# Substitutions in a minibinder against a YdeI/OmpD-associated protein

The target is a bacteriocin-protection protein of the YdeI/OmpD-associated family, from Actinomycetes.

Target sequence: MAILLDELLLPDAAAWRQWLAEHHIDHRGVRLVLHKKGGITTELTYAQAVDEALCFGWIDGQVGRRDDHTYCVRFTPRTARSKWSAKNVANVERLAGSGLMDPAGDAAVRAAKTDGRWDAAYAGQAAAELPQDFLDALAGHPLAQEKLGTLGATERYAIYYRLHAVKGAETRRKKIAEYVARLDAGAGIF

Starting binder: DDDEEDSVTVPVDLKSGRVLVRYKLIRDDDGNVVDVRLVMANVDLTEEEEKFVRYFGRVMFVD

Every structure and outcome here is a computed prediction, not a measurement.

## Thr9Ser

Problem: What happens when Thr9Ser removes a methyl group from the binder's first strand?

Solution: Predicted binding is essentially unchanged, and Thr9 stays. Serine keeps the hydrogen bonds to target Gln62 and the Val63 backbone but stops packing against Val63, suggesting that the methyl is dispensable.

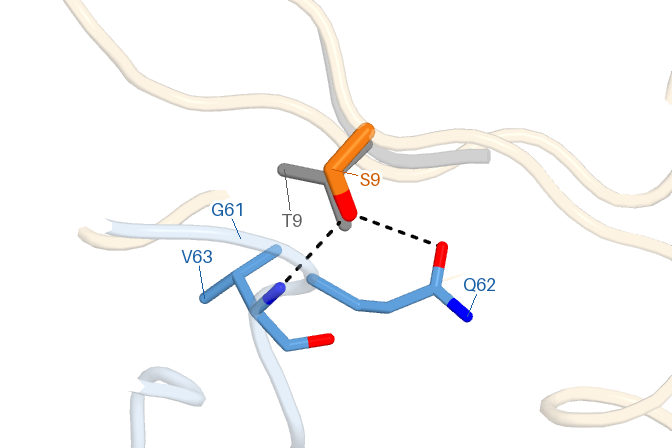
Thr9Ser beside target Gln62 and Val63, with the old side chain gray, the new one orange and target residues blue. Each close-up shows one of several predicted models, with close polar atoms joined by dashes; the text counts only contacts that most of the models share.

## Arg22Ala

Problem: How does Arg22Ala, which shortens a side chain on the binder's second strand, fare?

Solution: The candidate ranks worse. Arg22 lies against target Val63 and hydrogen-bonds to its backbone, which probably requires a long polar side chain. With alanine, the binder cannot be placed reliably.

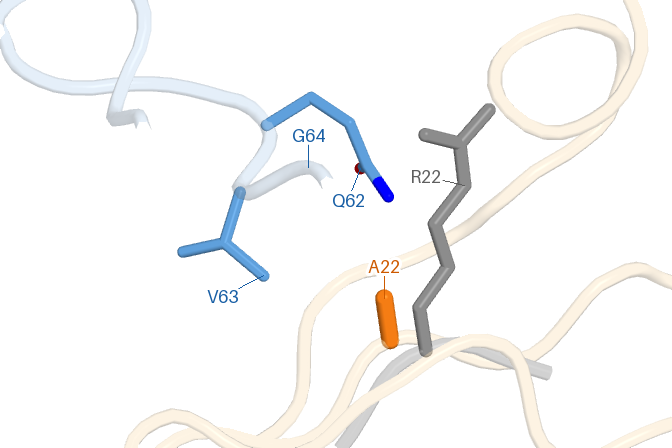
Arg22Ala near target Gln62, Val63 and Gly64.

## Arg27Leu

Problem: What follows when Arg27Leu removes a charge farther along that strand?

Solution: The candidate ranks about the same, so Arg27 stays. Leucine still touches target Lys167 and removes a pairing of like charges, but gives up a hydrogen bond to the backbone of target Ala165. These effects may cancel.

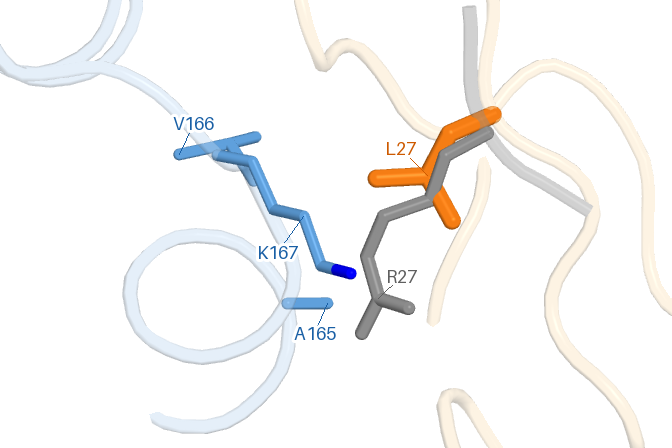
Arg27Leu beside target Ala165, Val166 and Lys167.

## Val62Lys

Problem: What does Val62Lys do by adding a charge to the binder's C-terminal loop?

Solution: This candidate is predicted to bind far more tightly and becomes the best design so far. Either residue hydrogen-bonds to target Arg162 through its backbone, but the pose shifts. Binder Tyr55, Phe56 and Val59 now meet target Thr154, while binder Val10 and Leu25 leave target Tyr161 and Ala165, and binder Ser7 loses its side-chain bond to target Gln62. The gain may come from reseating the binder's helix, since no lysine side-chain contact explains it.

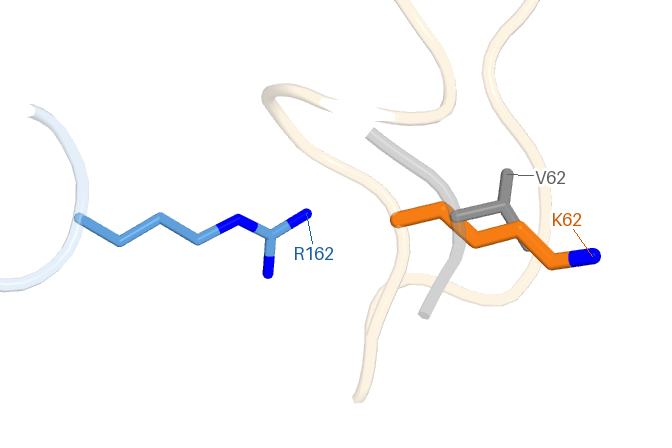
Val62Lys beside target Arg162.

## Tyr55Asn

Problem: With Lys62 in place, what comes of Tyr55Asn, a ring traded for an amide in the binder's helix?

Solution: The modelled interaction gets weaker. Tyrosine rests on target Thr154, whereas asparagine, probably too short, finds no lasting partner. Binder Ser7 and Thr9 also lose hydrogen bonds to target Gln62.

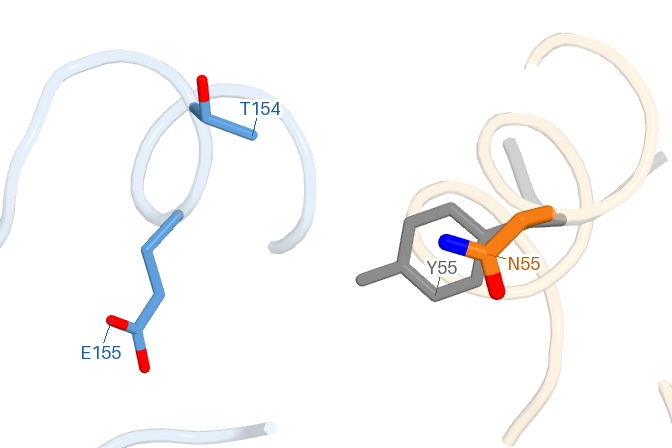
Tyr55Asn near target Thr154 and Glu155.

## Ser7Leu

Problem: How does the binder's first strand respond to Ser7Leu?

Solution: Predicted binding is greatly reduced. Ser7 hydrogen-bonds through its backbone to Gln62, on a target strand. Bulky leucine may obstruct that close approach, though no dependable pose emerges to confirm this.

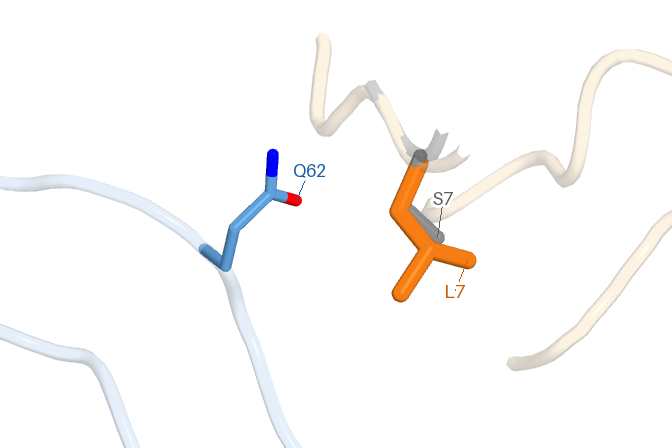
Ser7Leu laid onto the earlier design's pose, beside target Gln62.

## Val59Ala

Problem: What is the effect of Val59Ala, which trims a side chain in the binder's helix?

Solution: It is expected to hurt badly. Valine touches target Thr154, Glu155 and Phe190, and its backbone bonds to target Arg162. Alanine holds none of these contacts, the pose shifts, and binder Asp63 loses its salt bridge to Arg162. Valine's bulk probably helps seat the helix.

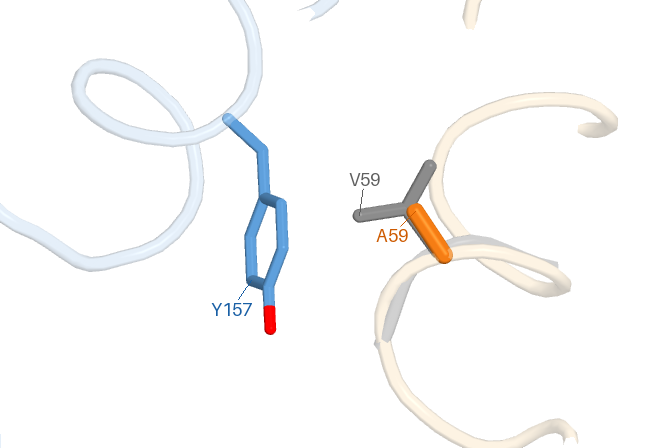
Val59Ala near target Tyr157, with the old binder laid onto the new pose.

## Arg18Glu

Problem: What happens when Arg18Glu reverses a charge on the binder's second strand?

Solution: Predicted binding is improved, and Glu18 joins Lys62 in the best design so far. Arginine sits close to the positive Lys87 of the target, and glutamate turns that likely repulsion into a salt bridge.

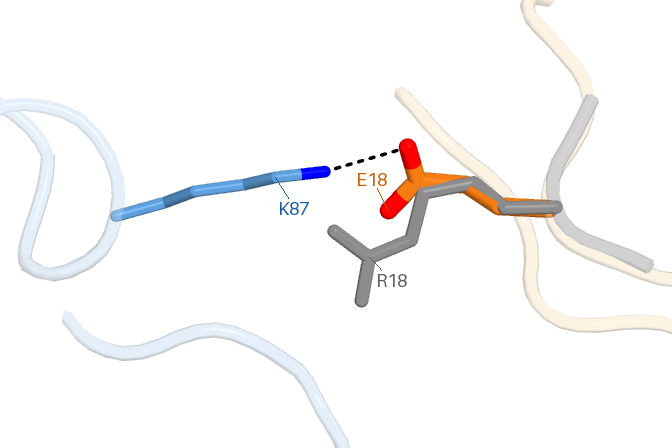
Arg18Glu beside target Lys87.

## Met60Glu

Problem: How does Met60Glu, which puts an acid into the binder's helix, compare?

Solution: It ranks far worse. Methionine nestles against Tyr157, Ala158 and Tyr161 on a target helix, and its backbone bonds to target Arg162. Glutamate yields no trustworthy pose, plausibly because burying a charge against this largely nonpolar patch is costly.

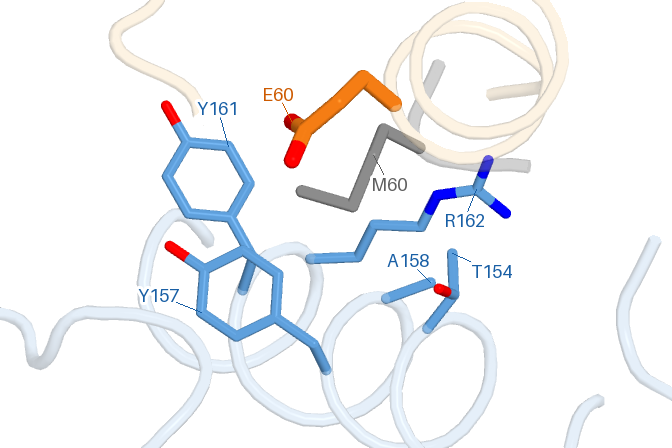
Met60Glu among target Tyr157, Ala158, Tyr161 and Arg162.

## Phe56Tyr

Problem: What does the added hydroxyl of Phe56Tyr do in the binder's helix?

Solution: The candidate is predicted to bind more weakly. Phenylalanine contacts target Gln125, Thr154 and Tyr157, while tyrosine keeps only Thr154. Binder Asp13 and Tyr55 lose packing too, so the hydroxyl may fit poorly here.

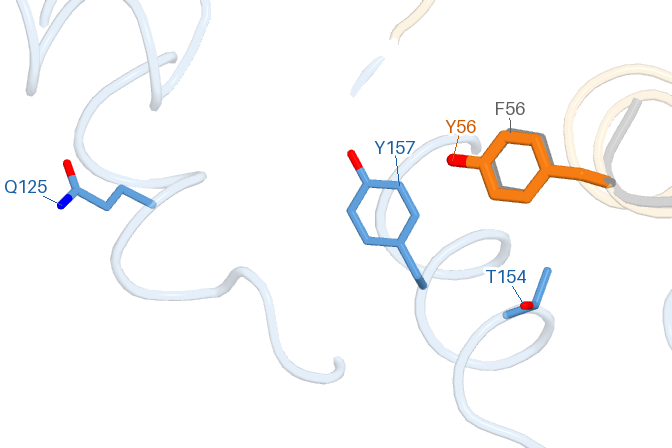
Phe56Tyr with target Gln125, Thr154 and Tyr157.

## Val8Asn

Problem: What follows when Val8Asn makes a position on the binder's first strand polar?

Solution: Predicted binding is reduced. Valine only grazes target Gln62 and asparagine makes no persistent contact, so contacts explain little. Valine's preference for strands may help hold the binder in shape.

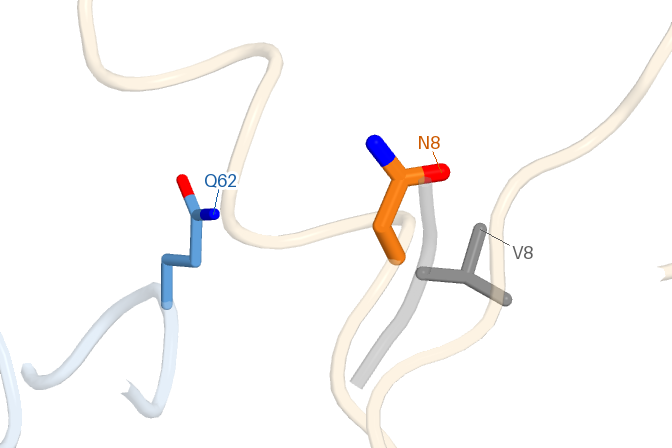
Val8Asn near target Gln62.

## Val43Glu

Problem: How does Val43Glu, which adds an acid to a binder loop, fare?

Solution: The modelled interaction gets stronger, and Glu43 is carried forward. Valine just brushes target Lys36, whereas glutamate lies against Lys36 and Lys37 and hydrogen-bonds to the Lys37 backbone. Binder Ser16 also regains a backbone bond to Lys37. A longer, acidic side chain seems to suit this positive target loop.

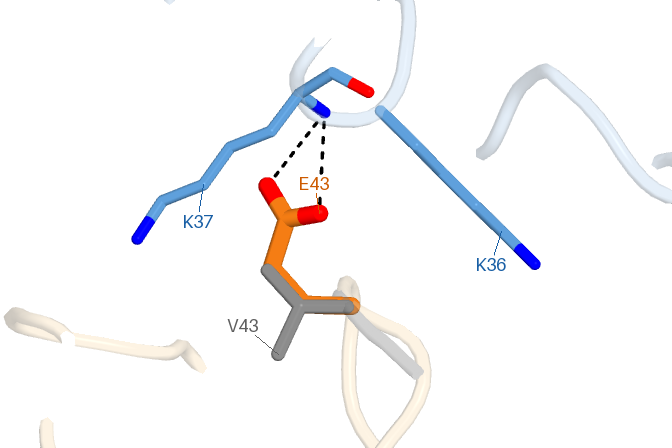
Val43Glu beside target Lys36 and Lys37.

## Val59Ile

Problem: What is the effect of Val59Ile, which enlarges a side chain in the binder's helix?

Solution: Predicted binding is about the same, and Val59 stays. Isoleucine keeps the contact with target Thr154 and the backbone bond to target Arg162, and touches target Phe190 instead of Glu155. Either branched residue apparently supplies the bulk that alanine lacks.

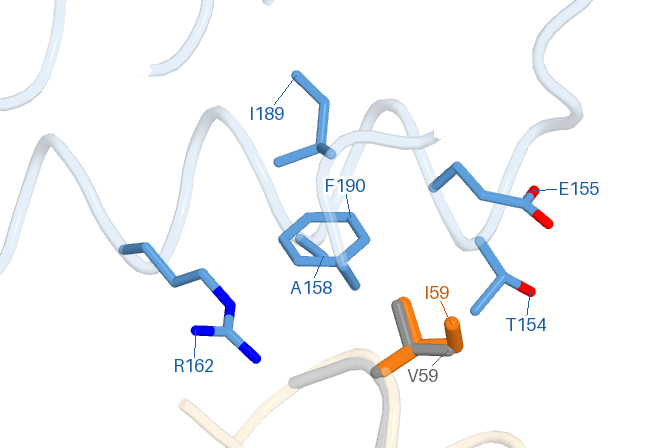
Val59Ile among target Thr154, Glu155, Arg162 and Phe190.

## Phe61Leu

Problem: What happens when Phe61Leu replaces a ring at the end of the binder's helix?

Solution: The candidate is predicted to bind far more weakly. Both residues touch target Tyr161, so that contact alone does not explain the drop. Binder Tyr55 loses its hold on target Thr154 and Glu155, and binder Asp13 leaves target Gln125, suggesting that the ring helps position the wider interface.

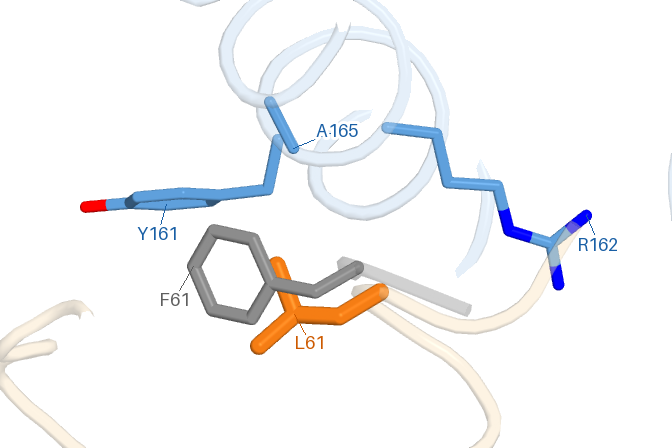
Phe61Leu near target Tyr161, Arg162 and Ala165.

## Ser16Gly

Problem: What comes of Ser16Gly, which removes a side chain from a binder loop?

Solution: The candidate ranks about level with the best design so far, which keeps Ser16. The hydrogen bond to target Lys37 uses the binder's backbone, and glycine makes it too.

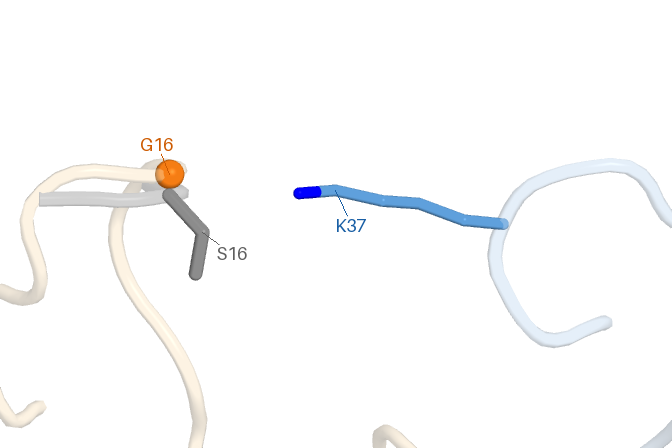
Ser16Gly beside target Lys37.

## The design with Arg18Glu, Val43Glu and Val62Lys

The best design overall carries these three substitutions and is predicted to bind far more tightly than the start, with a confidently modelled interface.

Final binder: DDDEEDSVTVPVDLKSGEVLVRYKLIRDDDGNVVDVRLVMANEDLTEEEEKFVRYFGRVMFKD

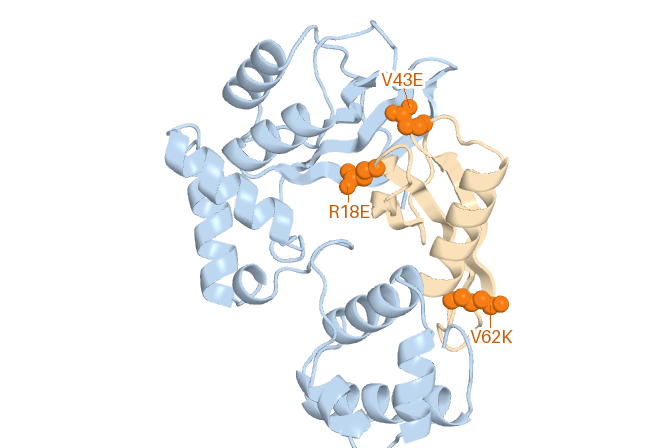
The whole final complex, with the target pale blue, the binder pale orange and the side chains from Arg18Glu, Val43Glu and Val62Lys as orange spheres.

## What this target wants from a binder

The predictions favor a hydrophobic binder helix against the target surface from Thr154 to Arg162. Among the residues tried, that means tyrosine at binder position 55, phenylalanine at 56 and 61, valine or isoleucine at 59, and methionine at 60. Lysine is favored at 62, perhaps through its effect on the pose.

Along target Gln62 and Val63, they favor a small serine at binder position 7, strand-forming valine at 8, threonine or serine at 9, and arginine at 22. Acids are preferred near target lysines: binder Glu43 by Lys36 and Lys37, and binder Glu18 by Lys87, although that salt bridge is not among the final model's contacts.

The changes expected to hurt are shrinking binder positions 22, 55, 59 or 61, placing bulky leucine at 7, and adding polarity or charge at 8, 56 or 60.